This site sets a mixed chemical problem. Greasy side chains (Trp35, Ile39, Leu51, Pro98, Tyr104) sit among charged ones: acidic Glu40, Glu47, Glu91 and Asp105, and basic Arg101 and Lys108. A binder has to cover the greasy surface while placing the right charge opposite each charged group. The target is a DNA-binding transcriptional regulator of the bacterial HxlR family, and the sequence used may be one domain of it.

Target sequence: MAKDIRSRIEIEQINCEKELTLALIGGKWKLIILWHLGIEGTQRFSELKKLIPHITQKILTNQLRELEEDQLVERTVYPVVPPKVEYKLTEYGQSLTPILRMMYDWGKNYGEQVLGKVPGENQPADNVTDEDDSESA

The binder is a nanobody, a single antibody domain that makes most of its contacts through three loops, CDR1, CDR2 and CDR3. Its residues are numbered sequentially along the chain, not by an antibody scheme.

Starting nanobody: QVQLQESGGGLVQAGGSLRLSCAASGSTARELWNGWYRQAPGKLRELVAAITNQGSTYYADSVKGRFTISRDNAKNTVYLQMNSLKAEDTAVYYCNALYYSSGRFYDYWGQGTQVTVSS

Backbone model:
Amino acid sequence: MAKDIRSRIEIEQINCEKELTLALIGGKWKLIILWHLGIEGTQRFSELKKLIPHITQKILTNQLRELEEDQLVERTVYPVVPPKVEYKLTEYGQSLTPILRMMYDWGKNYGEQVLGKVPGENQPADNVTDEDDSESA
Amino acid sequence: QVQLQESGGGLVQAGGSLRLSCAASGSTARELWNGWYRQAPGKLRELVAAITNQGSTYYADSVKGRFTISRDNAKNTVYLQMNSLKAEDTAVYYCNALYYSSGRFYDYWGQGTQVTVSS
């Protein structure tokens, strides 16, 4: 019930369910943030910034604030010195996991089938030459 | 390279239980999370349960309260305890592991294990 006195989303201005979904998780950054929190788990602000190197601090701050207001992300402050602040998905945020995974799978398949490569392919992969000589039957 | 070996599938009566296991071997690259997926004939593969490297879990609504994912890090094994099984749980179940290395995510999949729930 925290922050539910005033919602960031004005439902009367939303025309359909797809538009509501876009208002909650649309845009360049929210899906990427939600992916990292869902797949990699709880993160500090600096860890998210490192995982998403092209996002500015101001944008990341604003995106996290909106996700918290929309009850998809939980922010926890631990009273230690220096203060420790962590972000994780709420139960509602966790319910997006299959959608996020399907988007990842779709993008990987599109890269492979249509573009002939996947994002990040320009970076050399580690050597994996030993998989053919496995002693396991 | 990571190799995943599933076990524990089979035929079971409705209302029964099965425990699936997924044993991982090979690379020591940083593991991010493990997932159990299922695919019935003519249907899309769906995520059933997942667990992150920090222990956070996810369950599809269709299995929540009946299935439990867990991990034994000492054995590099992920489990899916399936209770109160229903005919609609019939599918091939696949284990997935997601790793991060050299700026990229890597998926590894098991070969699948059949679960058949009879009435």
């Amino acid at each position: 019930m925290a922050k539910d006195i005033r919602s960031r989303i004005e439902i009367e201005q939303i025309n359909c369910e797809k538009e509501l979904t876009l208002a909650l998780i649309g845009g360049k950054w929210k899906l990427i943030i939600l992916w990292h929190l869902g797949i990699e788990g709880t993160q500090r602000f600096s860890e998210l910034k490192k995982l998403i190197p092209h996002i500015t601090q101001k944008i990341l701050t604003n995106q996290l604030r909106e996700l918290e207001e929309d009850q998809l992300v939980e922010r926890t402050v631990y009273p230690v010195v220096p203060p420790k602040v962590e972000y994780k998905l709420t139960e509602y945020g966790q319910s997006l996991t299959p959608i996020l995974r399907m988007m990842y799978d779709w993008g990987k398949n599109y890269g492979e089938q249509v573009l002939g490569k996947v994002p990040g392919e320009n970076q050399p992969a580690d050597n994996v030459t030993d998989e053919d000589d496995s002693e396991s039957a | 390279q990571v190799q995943l070996q599933e076990s524990g599938g089979g035929l079971v009566q409705a209302g029964g239980s099965l425990r699936l296991s997924c044993a991982a071997s090979g690379s020591t690259a940083r593991e991010l999370w493990n997932g159990w997926y299922r695919q019935a004939p003519g249907k899309l593969r769906e995520l059933v349960a997942a667990i992150t490297n920090q222990g956070s879990t996810y369950y599809a609504d269709s299995v929540k309260g009946r299935f439990t994912i867990s991990r034994d890090n000492a054995k590099n094994t992920v489990y899916l305890q399936m209770n109160s099984l229903k005919a609609e749980d019939t599918a091939v179940y696949y284990c997935n592991a997601l790793y991060y290395s050299s700026g990229r995510f890597y998926d590894y999949w098991g070969q699948g294990t059949q679960v058949t729930v009879s009435s």

In the starting model, CDR1 places Leu32 and Trp33 against the target's Ile39, CDR2 places Tyr58 on Gln94, Thr97 and Pro98, and CDR3 places Asp107 between Arg101 and Lys108. All structures here are computed, and every effect described rests on how a structure prediction model scores the interface, not on a measurement. Each design alters the running best, meaning the best-scoring design so far.

### Design 1: Ser56 to Asn

Ser56 lies in CDR2, where it makes only slight contact with the target's Gln94. The change to Asn swaps a small polar side chain for a longer one.

The new design scores above the starting one and becomes the running best. Asn56 now hydrogen-bonds to Gln94, while the binder's Tyr37 loses its hydrogen bond to Arg101. A likely reason for the gain is that the longer amide can reach a polar partner that serine could not.

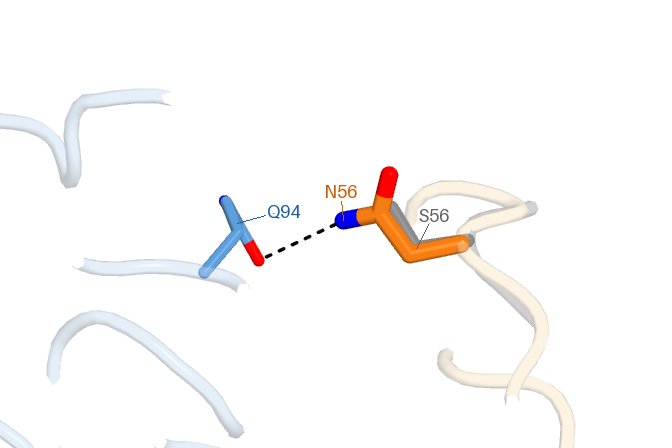
Ser56 to Asn beside the target's Gln94, with the old side chain in gray, the new one in orange and the target in blue. Dashes in these pictures mark polar contacts in a single prediction; the text follows the consensus of the predictions, so the two can differ.

### Design 2: Asn96 to Val

Asn96, in CDR3, hydrogen-bonds to the target's Arg101. Valine is similar in size but cannot form that bond through its side chain.

The score is essentially unchanged, so the running best stays. Val96 has only a glancing contact with Arg101, and the whole pose shifts. Tyr37 regains its hydrogen bond to Arg101 and Thr52 settles on Gly41, while Tyr100 leaves Leu51. Perhaps the new contacts make up for the lost ones.

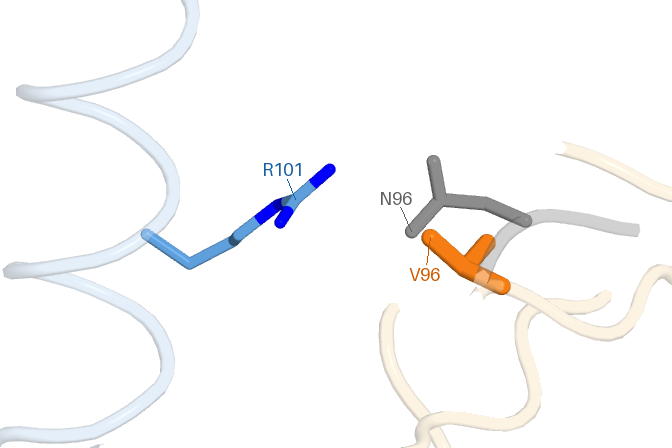
Asn96 to Val, shown with the target's Arg101.

### Design 3: Asp107 to Val

Asp107, in CDR3, forms salt bridges with the target's Arg101 and Lys108 and a hydrogen bond to Tyr104. It also sits near Asp105, a like charge that should repel it. The change to Val removes the negative charge.

This design scores far below the running best, which is kept. The model gives no reliable placement for the variant, so there are no new contacts to read. The probable cause is that valine offers no charge to pair with the two basic residues, a loss that outweighs any relief from Asp105.

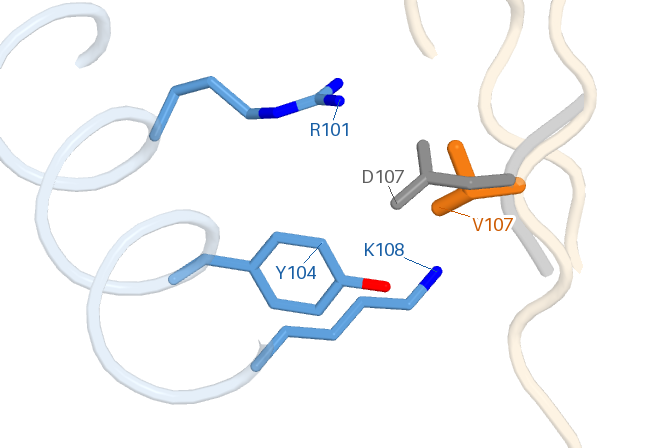
Asp107 to Val, the variant laid onto the earlier design's pose, near the target's Arg101, Tyr104 and Lys108.

### Design 4: Gln54 to Tyr

Gln54, in CDR2, rests against Gly41 in a loop of the target. The change to Tyr brings in a large aromatic ring.

The variant is predicted to bind more weakly than the running best, which carries forward. Yet its contacts look richer: Tyr54 lies against Gly38, Ile39, Glu40 and Gly41 and hydrogen-bonds to the backbone of Gly38. Elsewhere Arg30 pairs with Glu40, and Tyr100 meets His36. The contacts do not explain the drop, a reminder that more touching is not always better.

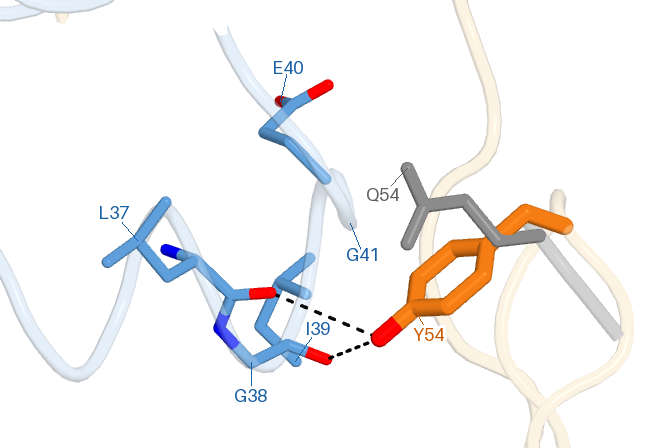
Gln54 to Tyr, the old binder laid onto the new pose, around the target's Gly38, Ile39, Glu40 and Gly41.

### Design 5: Arg30 to Asn

Arg30, in CDR1, forms a salt bridge with Glu40 in the starting model, but in the running best it holds no steady contact with the target. The change to Asn shortens the side chain and removes its positive charge.

The two designs score about level, and the running best stands. Asn30 makes no steady contact either. That fits the result: a side chain that is not engaged can probably be replaced at little cost.

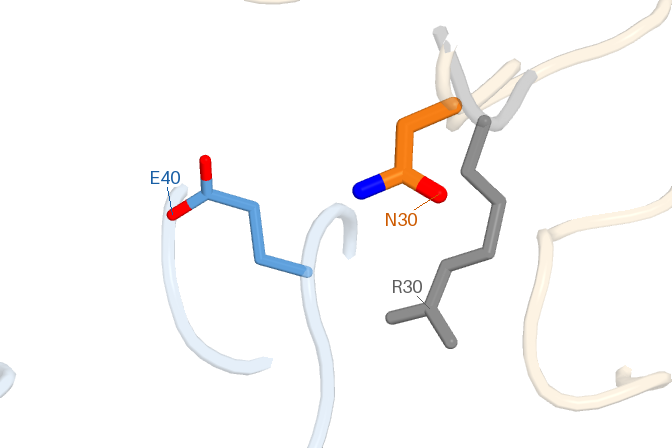
Arg30 to Asn, with the target's Glu40 nearby.

### Design 6: Leu98 to Ile

Leu98, in CDR3, lies against the target's Trp35 and Tyr104. Isoleucine has the same atoms, but branches closer to the backbone.

The change scores below the running best, which is retained. Ile98 touches Ile39 instead of the two aromatic residues. Around it, Trp33 loses Arg101 and Tyr100 loses Leu51, although Tyr37 gains a hydrogen bond to Arg101 and Tyr58 a contact with Ser95. With greasiness nearly equal, the difference in shape is the likelier cause.

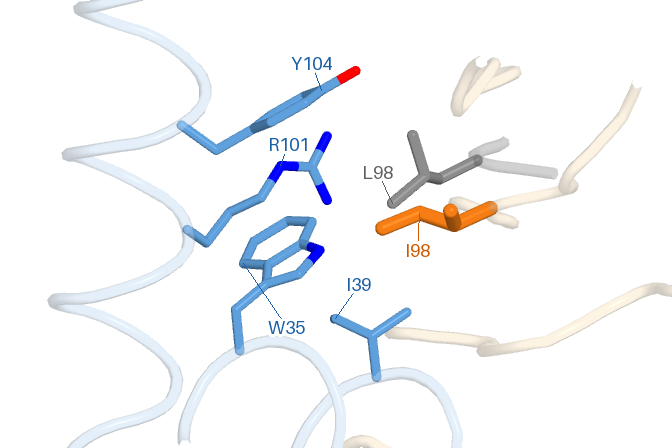
Leu98 to Ile among the target's Trp35, Ile39, Arg101 and Tyr104.

### Design 7: Gln54 to Ser

This change returns to Gln54, still resting on the target's Gly41. Serine keeps some polarity but is much shorter.

The score barely moves, and the running best remains. Ser54 only grazes Gly38, Ile39 and Gly41, while Arg30 picks up a salt bridge with Glu40. Glutamine's contact with Gly41 may therefore have been worth little, or the new salt bridge may offset its loss.

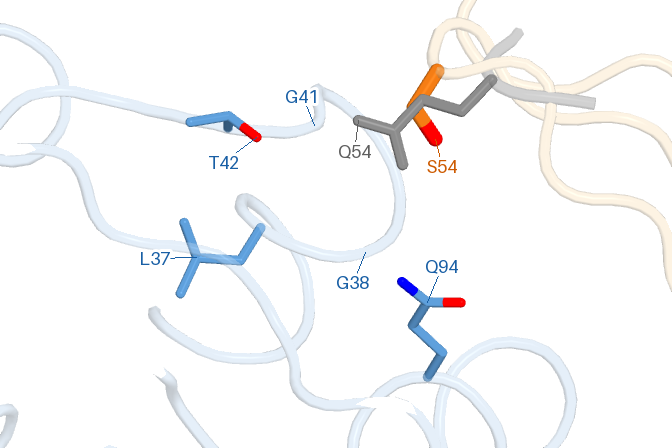
Gln54 to Ser, close to the target's Gly38, Gly41 and Thr42.

### Design 8: Asp107 to Ile

Asp107 still bridges the target's Arg101 and Lys108 and hydrogen-bonds to Tyr104. Isoleucine is uncharged like valine, but larger.

The design falls far below the running best, which is unchanged. Again no trustworthy pose emerges, so its contacts cannot be described. Two greasy residues of different size fail alike here, which suggests that the missing negative charge matters more than the exact size of the replacement.

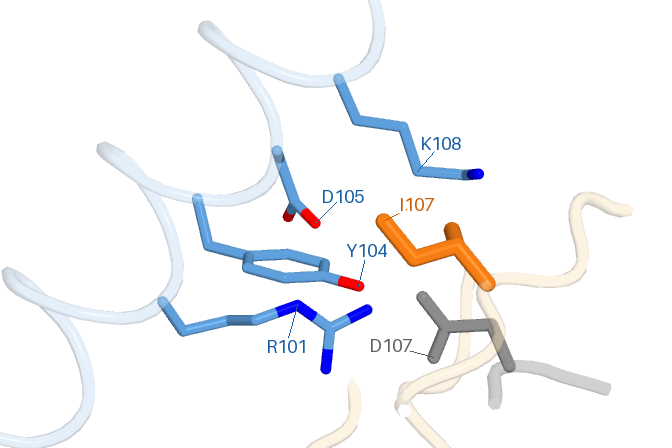
Asp107 to Ile, near the target's Arg101, Tyr104, Asp105 and Lys108.

### Design 9: Leu32 to Ile

Leu32, in CDR1, lies on the target's Ile39 and on the carbon chain of Glu40. The change to Ile again moves only the branch point.

The variant is predicted to bind more weakly, so the running best holds its place. Ile32 touches the same two residues, Ile39 and Glu40, and the listed contacts therefore do not account for the loss. A poorer fit of the branched side chain is possible, but not shown.

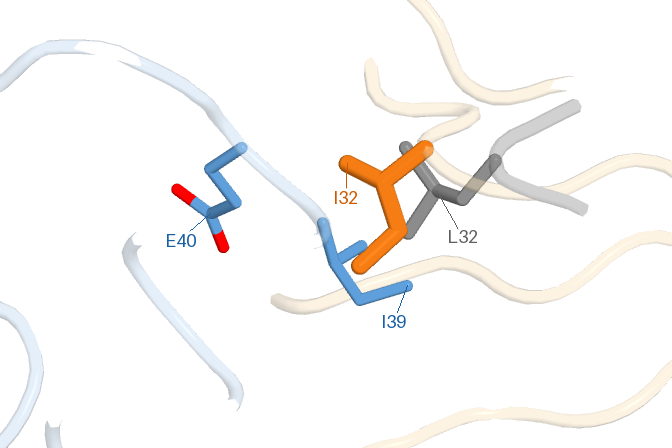
Leu32 to Ile against the target's Ile39 and Glu40.

### Design 10: Asn96 to Trp

Asn96, back in its place in CDR3, hydrogen-bonds to the target's Arg101. Tryptophan is the largest side chain available.

The score lands far below that of the running best, which carries on. The model does not settle on a dependable pose. Valine also gave up the side-chain hydrogen bond here without a clear penalty, so the likelier problem is tryptophan's bulk.

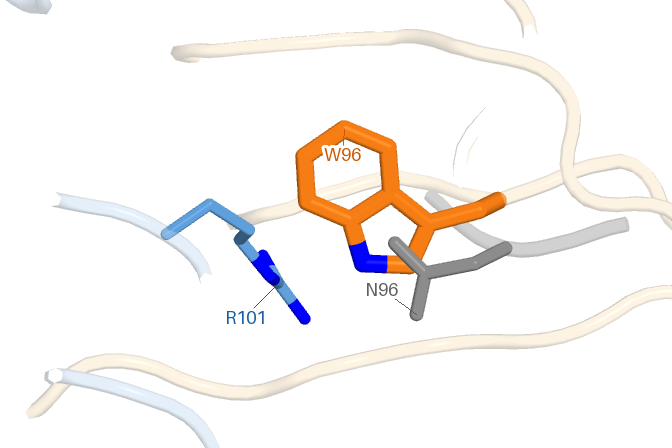
Asn96 to Trp, shown with the target's Arg101.

### Design 11: Tyr58 to Ala

Tyr58, in CDR2, covers the target's Gln94, Thr97 and Pro98, and hydrogen-bonds to both the side chain and the backbone of Gln94. Alanine removes the ring and its hydroxyl.

The trimmed design scores below the running best, which stays. Ala58 keeps only Pro98. Asn56 moves onto Gln94 and Tyr37 hydrogen-bonds to Asp105, but these gains evidently do not compensate. The loss of both aromatic surface and hydrogen bonds is a reasonable explanation.

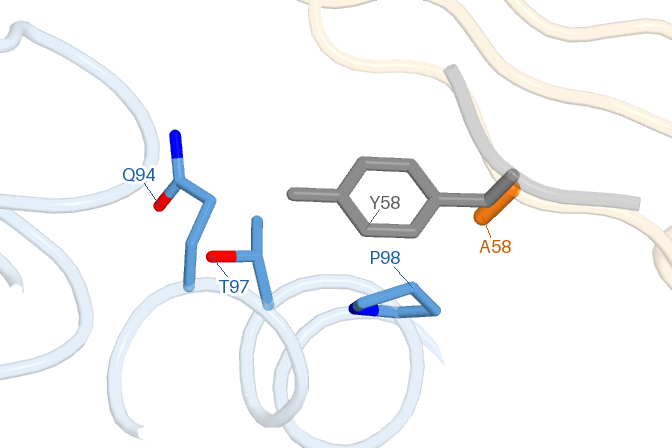
Tyr58 to Ala over the target's Gln94, Thr97 and Pro98.

### Design 12: Tyr100 to Arg

Tyr100, in CDR3, lies against the target's Leu51. The change to Arg gives up an aromatic ring for a long, positively charged side chain.

This design scores above the running best and replaces it. Arg100 still touches Leu51, and adds salt bridges with Glu40 and Asp133. Nearby, the backbone of Ser102 hydrogen-bonds to Asp133. Positive charge facing acidic residues is the likely source of the improvement.

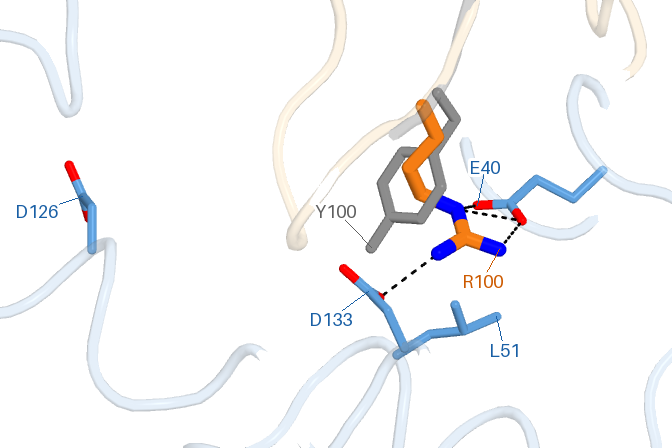
Tyr100 to Arg, near the target's Glu40, Leu51 and Asp133.

### Design 13: Gln54 to Lys

Gln54 still does little more than rest on the target's Gly41. Lysine is longer and positively charged.

The change is predicted to bind more tightly and gives a new running best. Lys54 forms a salt bridge with Glu47 and hydrogen-bonds to the backbone of Thr42. The pose also shifts: Leu47 reaches Pro98, and Thr52 and Asn56 reach Gly41, while Leu32 leaves Ile39, Trp33 leaves Pro98 and Tyr58 loses its bond to the backbone of Gln94. The new charge pair probably helps, though the shift clouds its share.

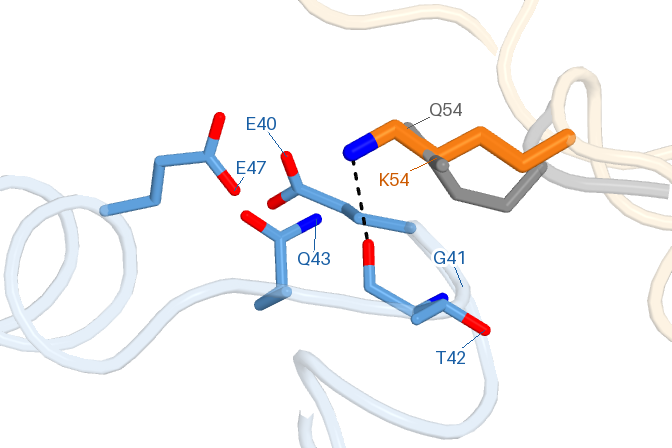
Gln54 to Lys, the old binder laid onto the new pose, around the target's Gly41, Thr42 and Glu47.

### Design 14: Tyr58 to Asn

In the new pose Tyr58 covers the target's Gln94, Ser95, Thr97 and Pro98. Asparagine is polar and much smaller.

The score drops far below the running best, which is kept. Asn58 touches only Gln94. A small polar side chain probably cannot replace the broad cover that tyrosine gives.

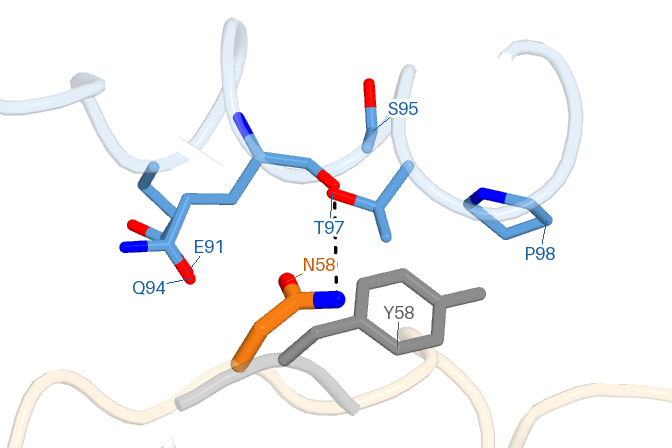
Tyr58 to Asn above the target's Gln94, Ser95, Thr97 and Pro98.

### Design 15: Tyr58 to Ile

The same tyrosine, with the same four target contacts, now changes to Ile, which is greasy but has no ring.

This too scores far below the running best, which remains. Ile58 keeps Gln94 and Thr97 but loses Ser95 and Pro98. Lys54 gains contact with Gly41, and Trp33 loses Arg101. Greasiness alone seems insufficient; the reach of the aromatic side chain appears to matter.

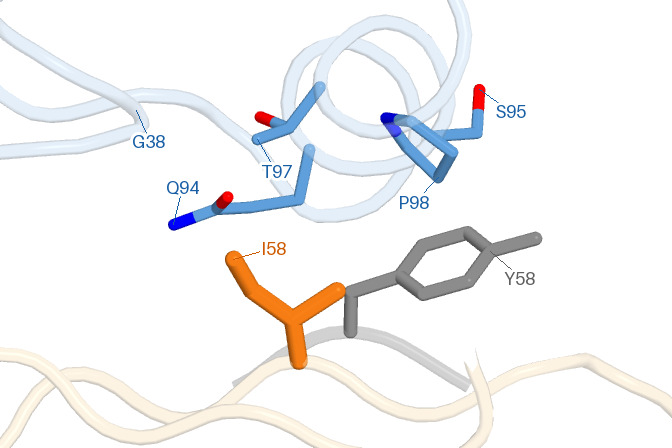
Tyr58 to Ile above the target's Gln94, Ser95, Thr97 and Pro98.

### Design 16: Thr57 to Tyr

Thr57, in CDR2, only brushes the target's Gln94. The change to Tyr adds a large ring.

The result is a near tie, and the running best is not replaced. Tyr57 has no more than the same faint contact with Gln94, although Leu47 now meets Thr97. A ring that finds no surface to cover would be expected to add little.

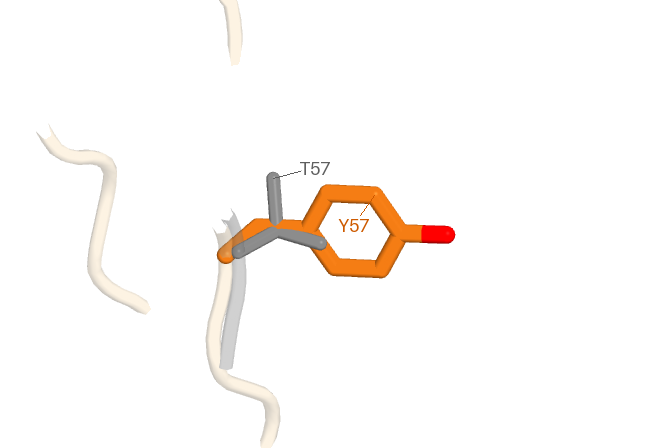
Thr57 to Tyr, with no target residue close enough to be drawn.

### The overall best

The best design is the one reached with Gln54 to Lys. It combines Asn56, Arg100 and Lys54, and scores far above the start.

Final nanobody: QVQLQESGGGLVQAGGSLRLSCAASGSTARELWNGWYRQAPGKLRELVAAITNKGNTYYADSVKGRFTISRDNAKNTVYLQMNSLKAEDTAVYYCNALYRSSGRFYDYWGQGTQVTVSS

In its model, Lys54 pairs with the target's Glu47, Arg100 with Glu40 and Glu131, and Arg30 with Asp132. Asn56 hydrogen-bonds to Thr42.

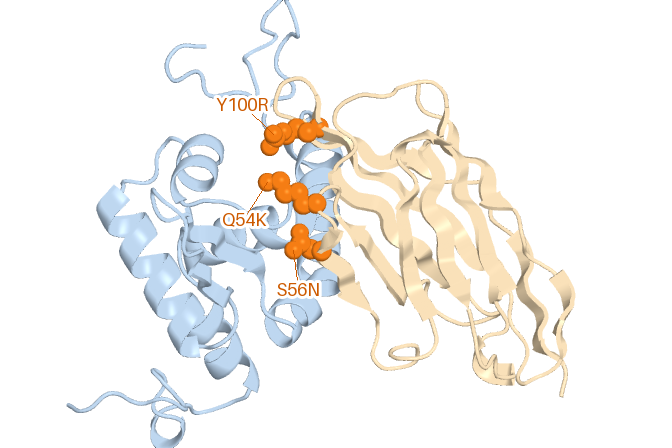
The whole final complex, target in pale blue and binder in pale orange, with the side chains that differ from the start as orange spheres.

### What this target wants from a binder

The predictions favor matching charge to charge. Position 107 needs a negative side chain facing Arg101 and Lys108; both greasy replacements fail badly. Positions 100 and 54 favor positive ones, facing Glu40 with its acidic neighbors and Glu47, though a shift in pose blurs the credit at 54. There, serine does as well as glutamine and tyrosine does worse.

Position 58 calls for tyrosine over Gln94, Thr97 and Pro98, since alanine, asparagine and isoleucine all lose ground. Leucine is preferred to isoleucine at 32 and 98, and asparagine to serine at 56. Position 96 accepts asparagine or valine, but tryptophan should be avoided. Positions 30 and 57 tolerated the one change tried at each, although Arg30 was tested before the later changes altered its surroundings.